The target was a VOC family protein from Pseudomonas. Its binding site ran along an exposed strand and took in the neighbouring helix, loops and C-terminus.

Target sequence: MHLDHANIVTPDLDRTVRFFTDVLGFTTGPRPDFRVPGYWLYSAGRPVIHLTQATLTLPAGKMSPRIDHIAVRVADLDEWTALLGRLKSHNIEYQLNARNDGNDTQLWVALAAGVTIEIIVANETL

Starting minibinder, 87 residues: SDDEEEREMAREQIEEALEVLRENGFSEEKVEKAKKVLEKMVEEYGGKLRFQLRYDEDGKLSVSFFFNGAWTSEFRELFKELLEILR

Co-folded model of the target and the binder:
């Protein structure tokens, strides 16, 4: 099991991308054509940071920039099966999600308010 | 017991999911195949499985399952069959 990526929703996309590229040494690269401005930032050939422009302005005191979620990738079926067994044994509810045009299945766990973990497995592996 | 209520709710959510497919251009053949798969998935978990089909803001169809069950070989094969139907 390894961390797949972090998704960051930011009100200042230009400043955020420059920090990752110019200070941290990430590179921009291919990104799906989403409807919201953003970047995928690559390290070791993998898009490990996903940036999205914040498009919603809330009343004062309601919104601040934050990491939307953390994602972890599972490499094989035995790992996936064991993980879901542990979720069941700890009585943790989860959501499976798959897009009809996607190559991955996502598993979402809401651990607490504002604490969300995504687990990803390739559909080919299932 | 609560099992009968859960099974009735599952039947209702199956019909809701099938209507999403019909409204979005899936053939009746695909709709019938999806119905059979969803019914088998619900039977595998005794009606406790909750799920949703919906189009996201990008116009892409997603299926979501809400449960805490194990990844059985039966569910795995049904899940894969459903994804094939939805392509």
């Amino acid at each position: 099991m390894h961390l797949d990526h972090a998704n960051i929703v930011t009100p200042d996309l230009d400043r955020t991308v420059r920090f990752f590229t110019d200070v941290l040494g990430f590179t921009t690269g291919p990104r799906p054509d989403f409807r919201v401005p953003g970047y995928w930032l690559y390290s070791a050939g993998r898009p490990v940071i996903h940036l999205t422009q914040a498009t919603l302005t809330l009343p004062a005191g309601k919104m601040s920039p934050r990491i939307d979620h953390i994602a972890v990738r599972v490499a094989d079926l035995d790992e996936w099966t064991a993980l879901l067994g542990r979720l069941k044994s700890h009585n943790i509810e989860y959501q499976l999600n798959a897009r009809n045009d996607g190559n991955d299945t996502q598993l979402w766990v809401a651990l607490a308010a504002g604490v969300t973990i995504e687990i990803i497995v390739a559909n080919e592996t299932l | 017991s609560d099992d009968e209520e859960e099974r009735e709710m599952a039947r209702e959510q199956i019909e809701e999911a099938l209507e999403v497919l019909r409204e979005n251009g899936f053939s009746e053949e695909k709709v019938e195949k999806a119905k059979k798969v969803l019914e088998k998935m619900v039977e595998e978990y005794g009606g406790k499985l909750r799920f949703q089909l919906r189009y996201d803001e990008d116009g892409k169809l997603s299926v979501s399952f809400f449960f805490n069950g194990a990844w059985t070989s039966e569910f795995r094969e049904l899940f894969k069959e459903l994804l094939e139907i939805l392509r």

The binder's second strand paired with the target's backbone at Tyr94, Leu96, Ala98 and Asn100, while its third helix lay near target Leu126. All structures were predicted, and each outcome came from comparing modelled interfaces rather than from measurement. Every step edited the binder and was judged against the baseline, the best design up to that point.

Bearing Leu61 to Ile and Phe67 to Met, the binder was predicted to bind more strongly. Ile61 added a backbone hydrogen bond to target Asn100, and Met67 kept the ring's contacts with target Tyr94 and Leu96. Although binder Lys60 lost its salt bridge to target Asp101, firmer pairing at this end of the strand may have compensated. Both edits entered the baseline.

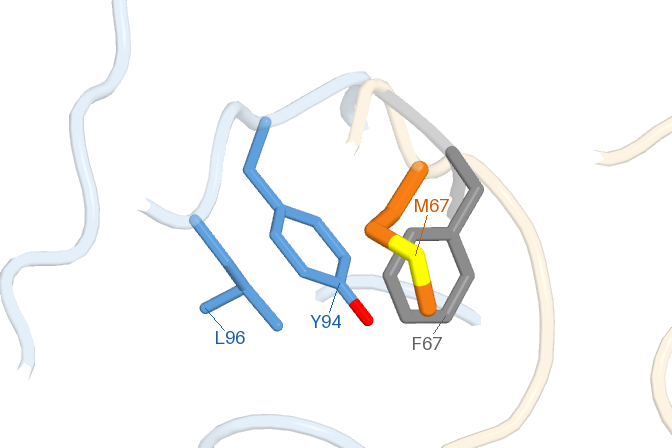
Phe67 to Met beside target Tyr94 and Leu96, with the old side chain gray, the new one orange and target residues blue. Throughout, dashed lines are the polar contacts of just the one model drawn; the description keeps to bonds found in a majority of the models.

In the variant with Phe26 to Tyr and Phe66 to Trp, the modelled hold on the target was essentially unchanged. Tyr26, in a loop, formed a hydrogen bond to target Asn100, and Trp66 rested on target Gln95 as Phe had. The extra bond brought no evident benefit, and neither edit was kept.

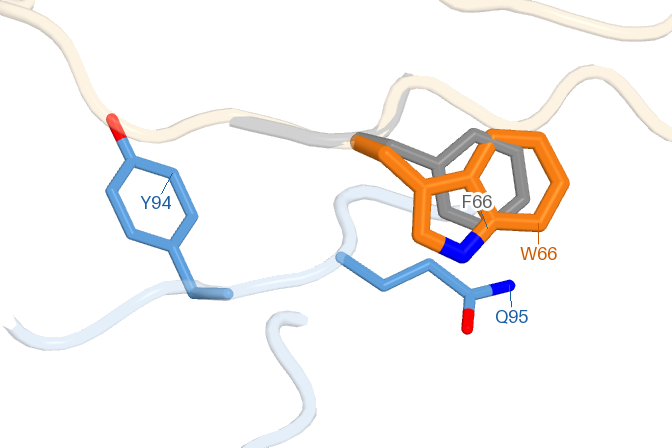
Phe66 to Trp with target Tyr94 and Gln95.

Relative to the baseline, Ile61 to Arg with Phe65 to His was predicted to bind far worse. The complex could not be modelled reliably. Both positions lay in the pairing strand, opposite target Asn100 and Leu96, where replacing hydrophobic side chains with polar ones may have destabilized the strand.

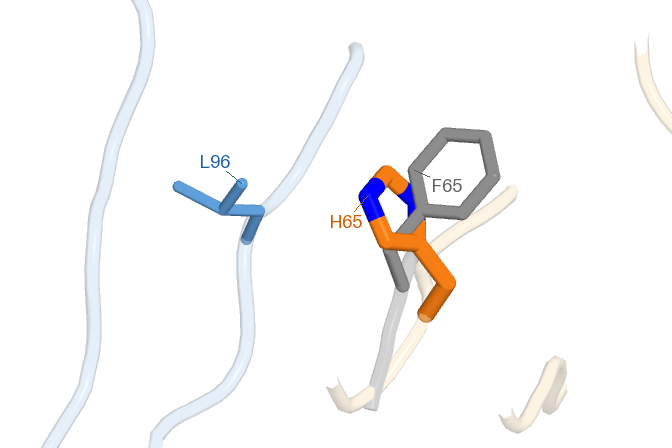
Phe65 to His with target Leu96.

With Lys60 to Ala, Phe65 to Leu and Phe66 to Trp, predicted affinity improved. Leu65 restored packing against target Leu96, and Trp66 now donated a hydrogen bond to target Gln95. Ala60 gave up contact with target Arg99 and Asp101, but removed a positive charge beside that arginine. Any of these could have helped, and all three edits were carried forward.

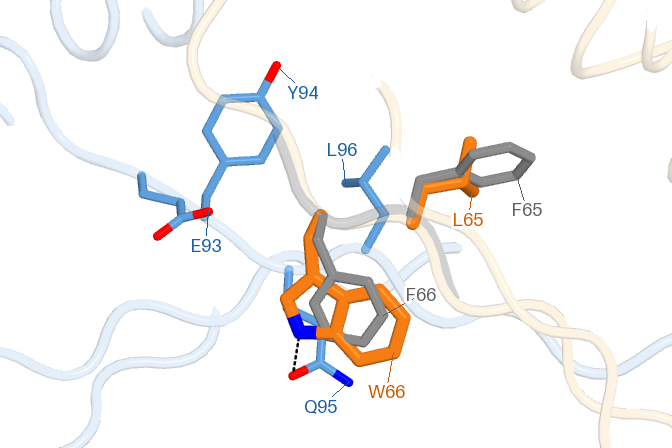
Phe65 to Leu and Phe66 to Trp with target Glu93, Tyr94, Gln95 and Leu96.

Carrying Met67 to Trp and Asn68 to His, the binder was expected to bind much worse than the baseline. The new residues retained their contacts with target Tyr94 and Glu93, respectively, but binder Trp71 came away from target Leu96. Added bulk at the strand's end may have displaced the following loop.

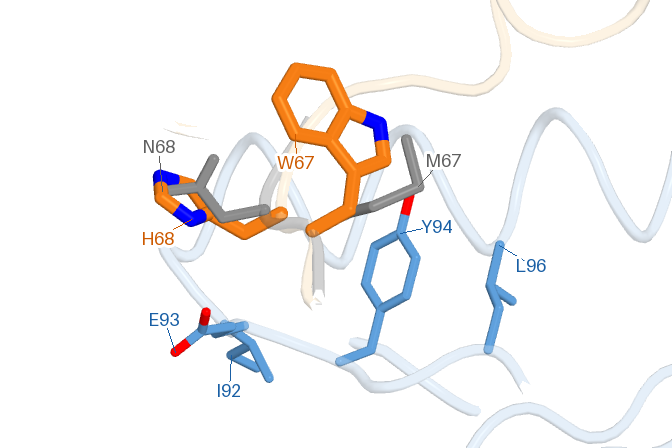
Met67 to Trp and Asn68 to His with target Ile92, Glu93, Tyr94 and Leu96.

Bearing Leu83 to Ile and Leu86 to Trp in its third helix, the binder bound far less strongly in the prediction. Residue 83 shifted from target Ala98 to Asn123, and Trp86 lay against target Asn100 without the former backbone hydrogen bond. Gains along the binder's strand did not offset what may have been a poorly seated helix end.

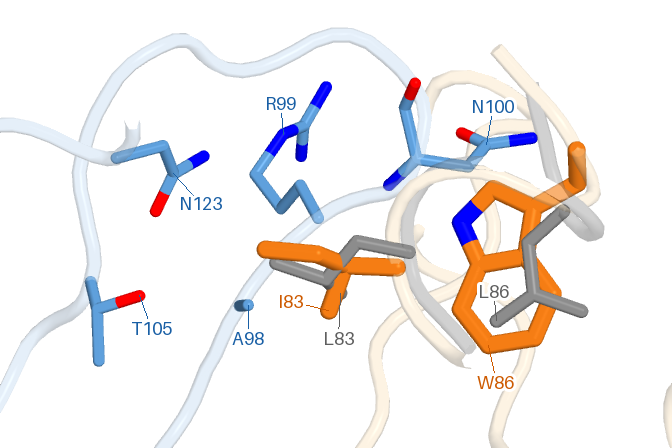
Leu83 to Ile and Leu86 to Trp with target Ala98, Asn100 and Asn123.

In the variant with Ser62 to Ile, Val63 to Leu and Ser64 to Thr, the computed hold stayed about the same. Leu63 preserved backbone pairing with target Ala98, Thr64 kept a hydroxyl bonded to target Asn97, and Ile62 remained peripheral. These strand edits appeared tolerated but were not adopted.

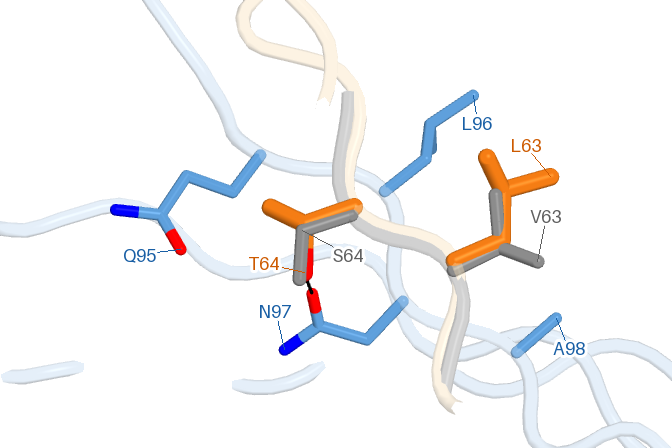
Val63 to Leu and Ser64 to Thr with target Gln95, Leu96, Asn97 and Ala98.

Relative to the baseline, Ser62 to Ile with Arg87 to Lys probably bound about the same, according to the model. Residue 62 only grazed the target's strand, and the terminal residue 87 stayed positive and made little contact with the target's Asn100 loop. The baseline stood.

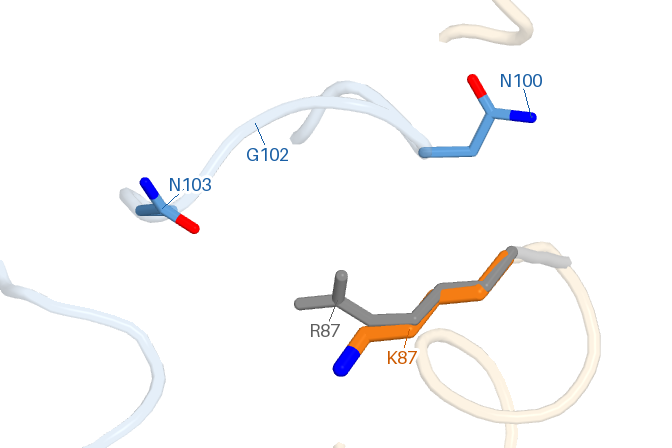
Arg87 to Lys with target Asn100, Gly102 and Asn103.

With Asp56 to Glu, Met67 to Ile and Lys80 to Tyr, predicted affinity diminished sharply. Glu56 lost the salt bridge to target Arg99, and Tyr80 traded a hydrogen bond to the backbone of target Leu126 for one to Thr105. Ile67 still paired with target Tyr94, but binder Gly69 lost its bond to that residue. The penalty could not be assigned to one edit.

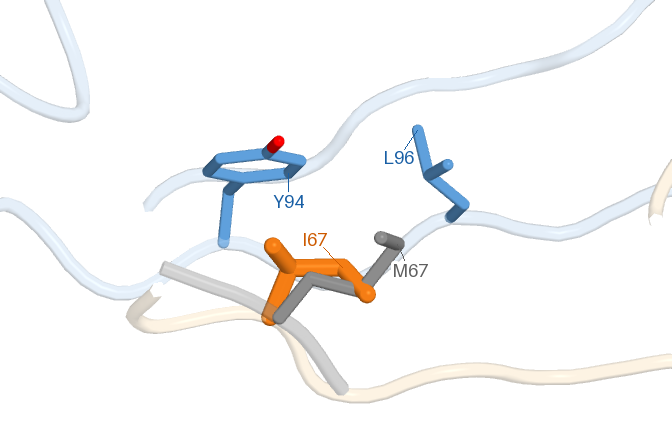
Met67 to Ile with target Tyr94 and Leu96.

Carrying Val63 to Ile, Met67 to Gln and Arg87 to Ile, the binder was predicted to bind far worse. Ile63 added packing on target Ala98, Gln67 added a hydrogen bond to target Tyr94, and Ile87 made little contact. However, binder Asn68 left target Glu93 and binder Trp71 again left target Leu96, suggesting that new polar bonds could not replace this packing.

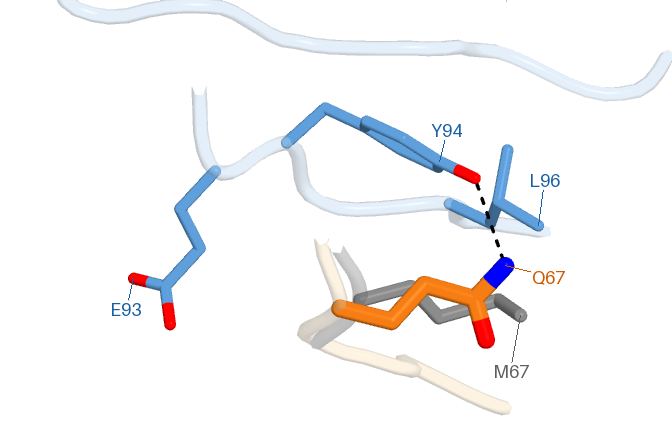
Met67 to Gln with target Glu93, Tyr94 and Leu96.

Bearing Asp3 to Glu and Ser62 to Ile, the binder bound with essentially unchanged predicted strength. Residue 3, in the first helix, lay outside the interface, and Ile62 once more only brushed target Asn97, Ala98 and Arg99. Neither edit was retained.

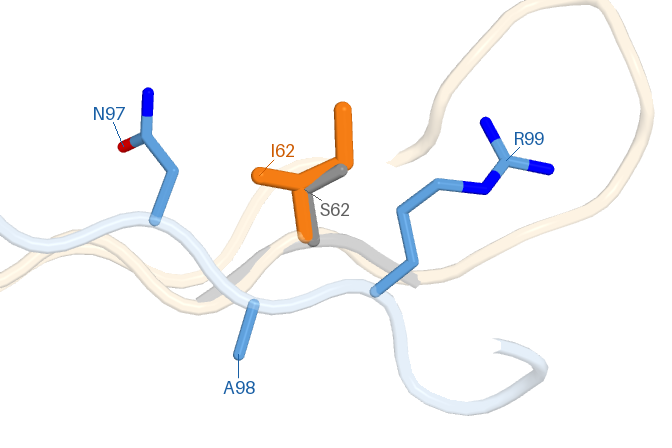
Ser62 to Ile with target Asn97, Ala98 and Arg99.

In the variant with Ala60 to Gly, Arg76 to Ala and Arg87 to Pro, the modelled hold was much weaker. No dependable arrangement emerged. Ala76 lacked the long side chain that had lain against target Leu77 and Leu126, while glycine and proline may have disturbed the backbone near the target's Asn100 loop.

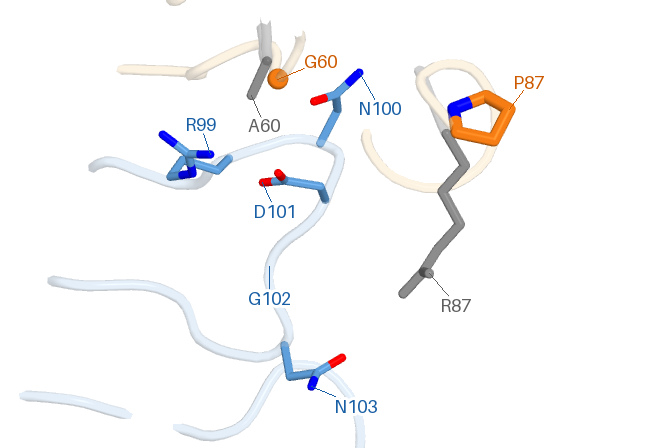
Ala60 to Gly and Arg87 to Pro, overlaid on the baseline pose, with target Arg99, Asn100, Asp101, Gly102 and Asn103.

Relative to the baseline, Val63 to Gln, Leu65 to Lys and Arg76 to Glu were together expected to bind far worse. The binder's placement became uncertain. Polar and charged groups opposite target Ala98 and Leu96 would be costly to bury, and the charge reversal near the target's C-terminus may have added to the penalty.

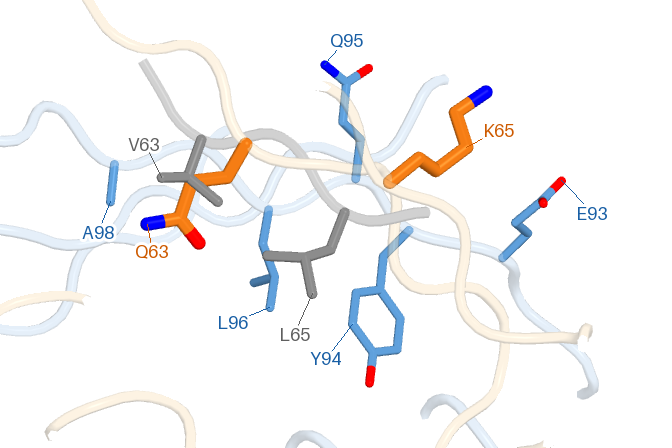
Val63 to Gln and Leu65 to Lys, overlaid on the baseline pose, with target Tyr94, Leu96 and Ala98.

With Glu12 to Arg and Phe79 to Tyr, computed affinity improved. Tyr79, in the third helix, kept the ring's packing on target Thr105 and Leu126 and added a hydrogen bond to Thr105, while binder Leu83 reached target Asn123. Residue 12 had no stable target contact, making the new hydroxyl the likelier, though unisolated, cause. Both edits joined the baseline.

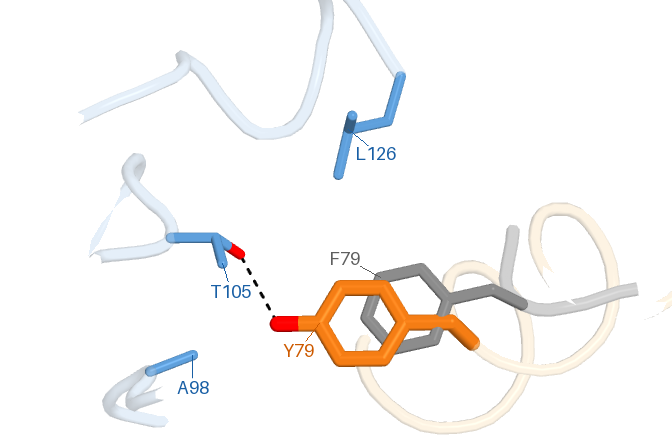
Phe79 to Tyr with target Ala98, Thr105 and Leu126.

Carrying Asp58 to Ala and Tyr79 to Phe, the binder was predicted to bind worse than the baseline. Ala58 lost a loop salt bridge to target Arg99, and Phe79 retained its packing but lost the hydrogen bond to target Thr105. Either loss could have explained the decline.

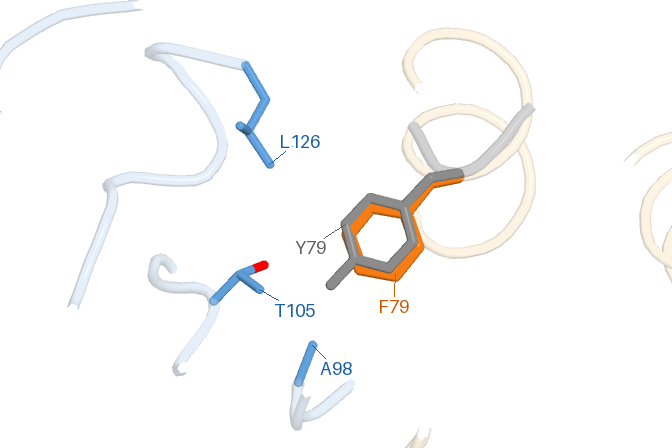
Tyr79 to Phe with target Ala98, Thr105 and Leu126.

Bearing Ser62 to Met and Ser64 to Thr, the binder bound about as strongly in the model. Met62 spread over target Asn97, Ala98 and Arg99, and Thr64 touched target Gln95 while still bonding to Asn97. Extra contact on this largely polar face seemed to add little, and the baseline remained.

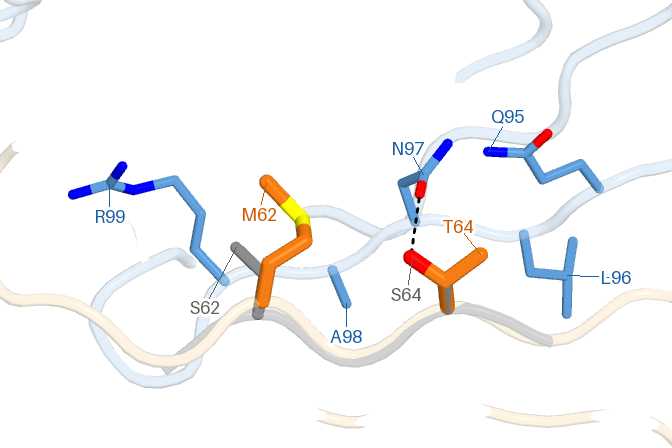
Ser62 to Met and Ser64 to Thr with target Gln95, Asn97, Ala98 and Arg99.

In the variant with Leu65 to Lys, Tyr79 to Ser and Lys80 to Arg, the predicted hold was far weaker. The model found no trustworthy binding mode. Lys65 again brought charge to a position facing target Leu96, and Ser79 removed the ring that had covered target Thr105 and Leu126. The effect of the conservative edit at 80 could not be separated.

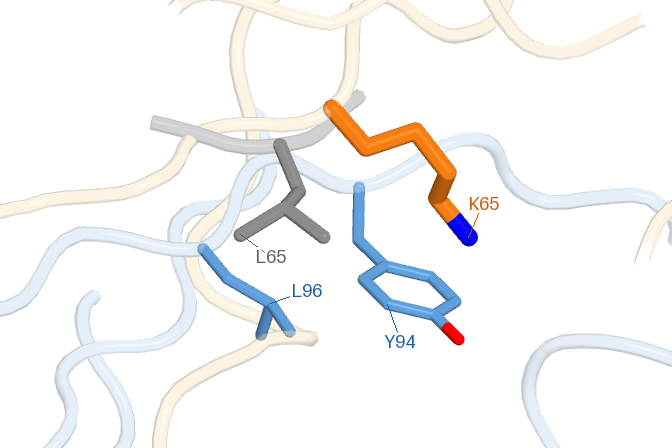
Leu65 to Lys, overlaid on the baseline pose, with target Tyr94 and Leu96.

Relative to the baseline, Ala70 to Ile with Leu86 to Phe was computed to bind worse. Ile70, in the loop after the strand, moved from target Leu84 to Lys88. Phe86 contacted target Arg99 and Asn100 but, like Trp before it, lost the backbone hydrogen bond to Asn100, suggesting that a ring fitted poorly there.

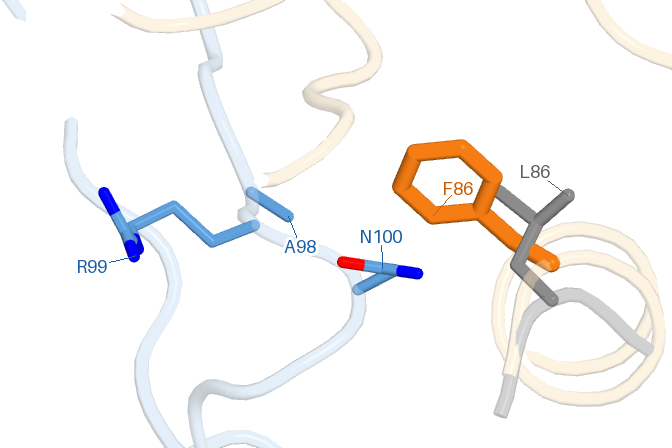
Leu86 to Phe with target Ala98, Arg99 and Asn100.

With Ala70 to Thr and Tyr79 to Lys, predicted affinity fell steeply. Thr70 still touched target Leu84, and Lys79 still bonded to target Thr105. However, binder residues 79 and 80 both stopped packing on target Leu126, and binder Leu83 left target Asn123. The hydrogen bond was apparently insufficient without the ring.

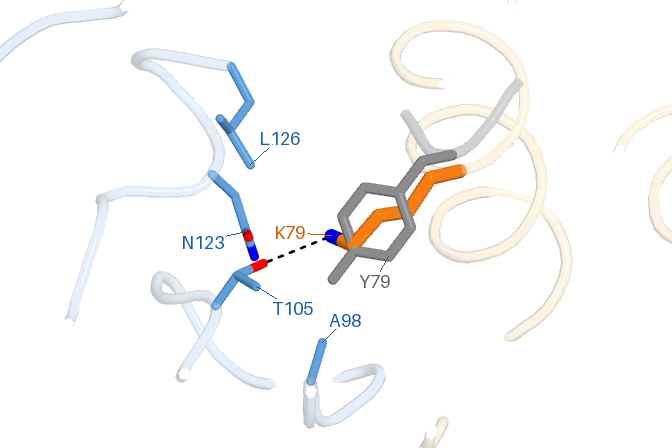
Tyr79 to Lys with target Ala98, Thr105, Asn123 and Leu126.

The best design combined Glu12 to Arg, Lys60 to Ala, Leu61 to Ile, Phe65 to Leu, Phe66 to Trp, Phe67 to Met and Phe79 to Tyr. It was predicted to bind far better than the starting design, with a confidently modelled interface.

Final sequence: SDDEEEREMARRQIEEALEVLRENGFSEEKVEKAKKVLEKMVEEYGGKLRFQLRYDEDGAISVSLWMNGAWTSEFRELYKELLEILR

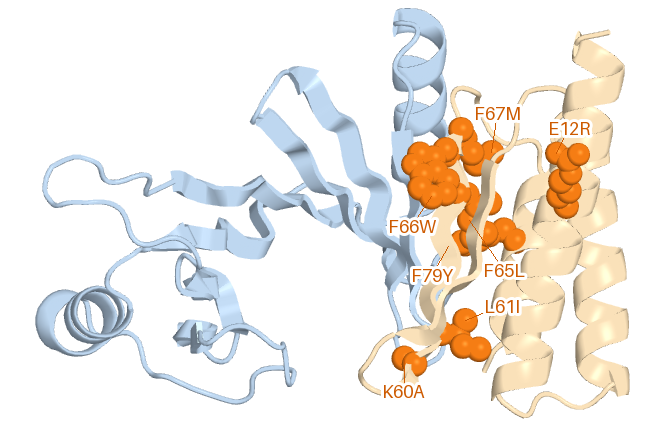
The final complex, with the target pale blue, the binder pale orange and side chains differing from the start as orange spheres.

Overall, the predictions favored a binder strand with hydrophobic side chains at its pairing positions: Ile61, Val63, Leu65 and Met67, opposite target Asn100, Ala98, Leu96 and Tyr94. Between them, Trp66 and a small hydroxyl residue at 64 suited target Gln95 and Asn97, while position 62 was permissive. The better designs also kept binder Trp71 against target Trp80, Leu84 and Leu96, and binder Asp56 and Asp58 near target Arg99. In the third helix, the predictions favored Tyr79 for both packing and hydrogen bonding at target Thr105, with the long side chains of Arg76 and Lys80 against target Leu126.

Since edits came in groups, the features to avoid remained inferences. They were polar or charged residues at the binder's pairing positions, added bulk at 67 and 68, aromatic residues at 86, and loss of the ring at 79.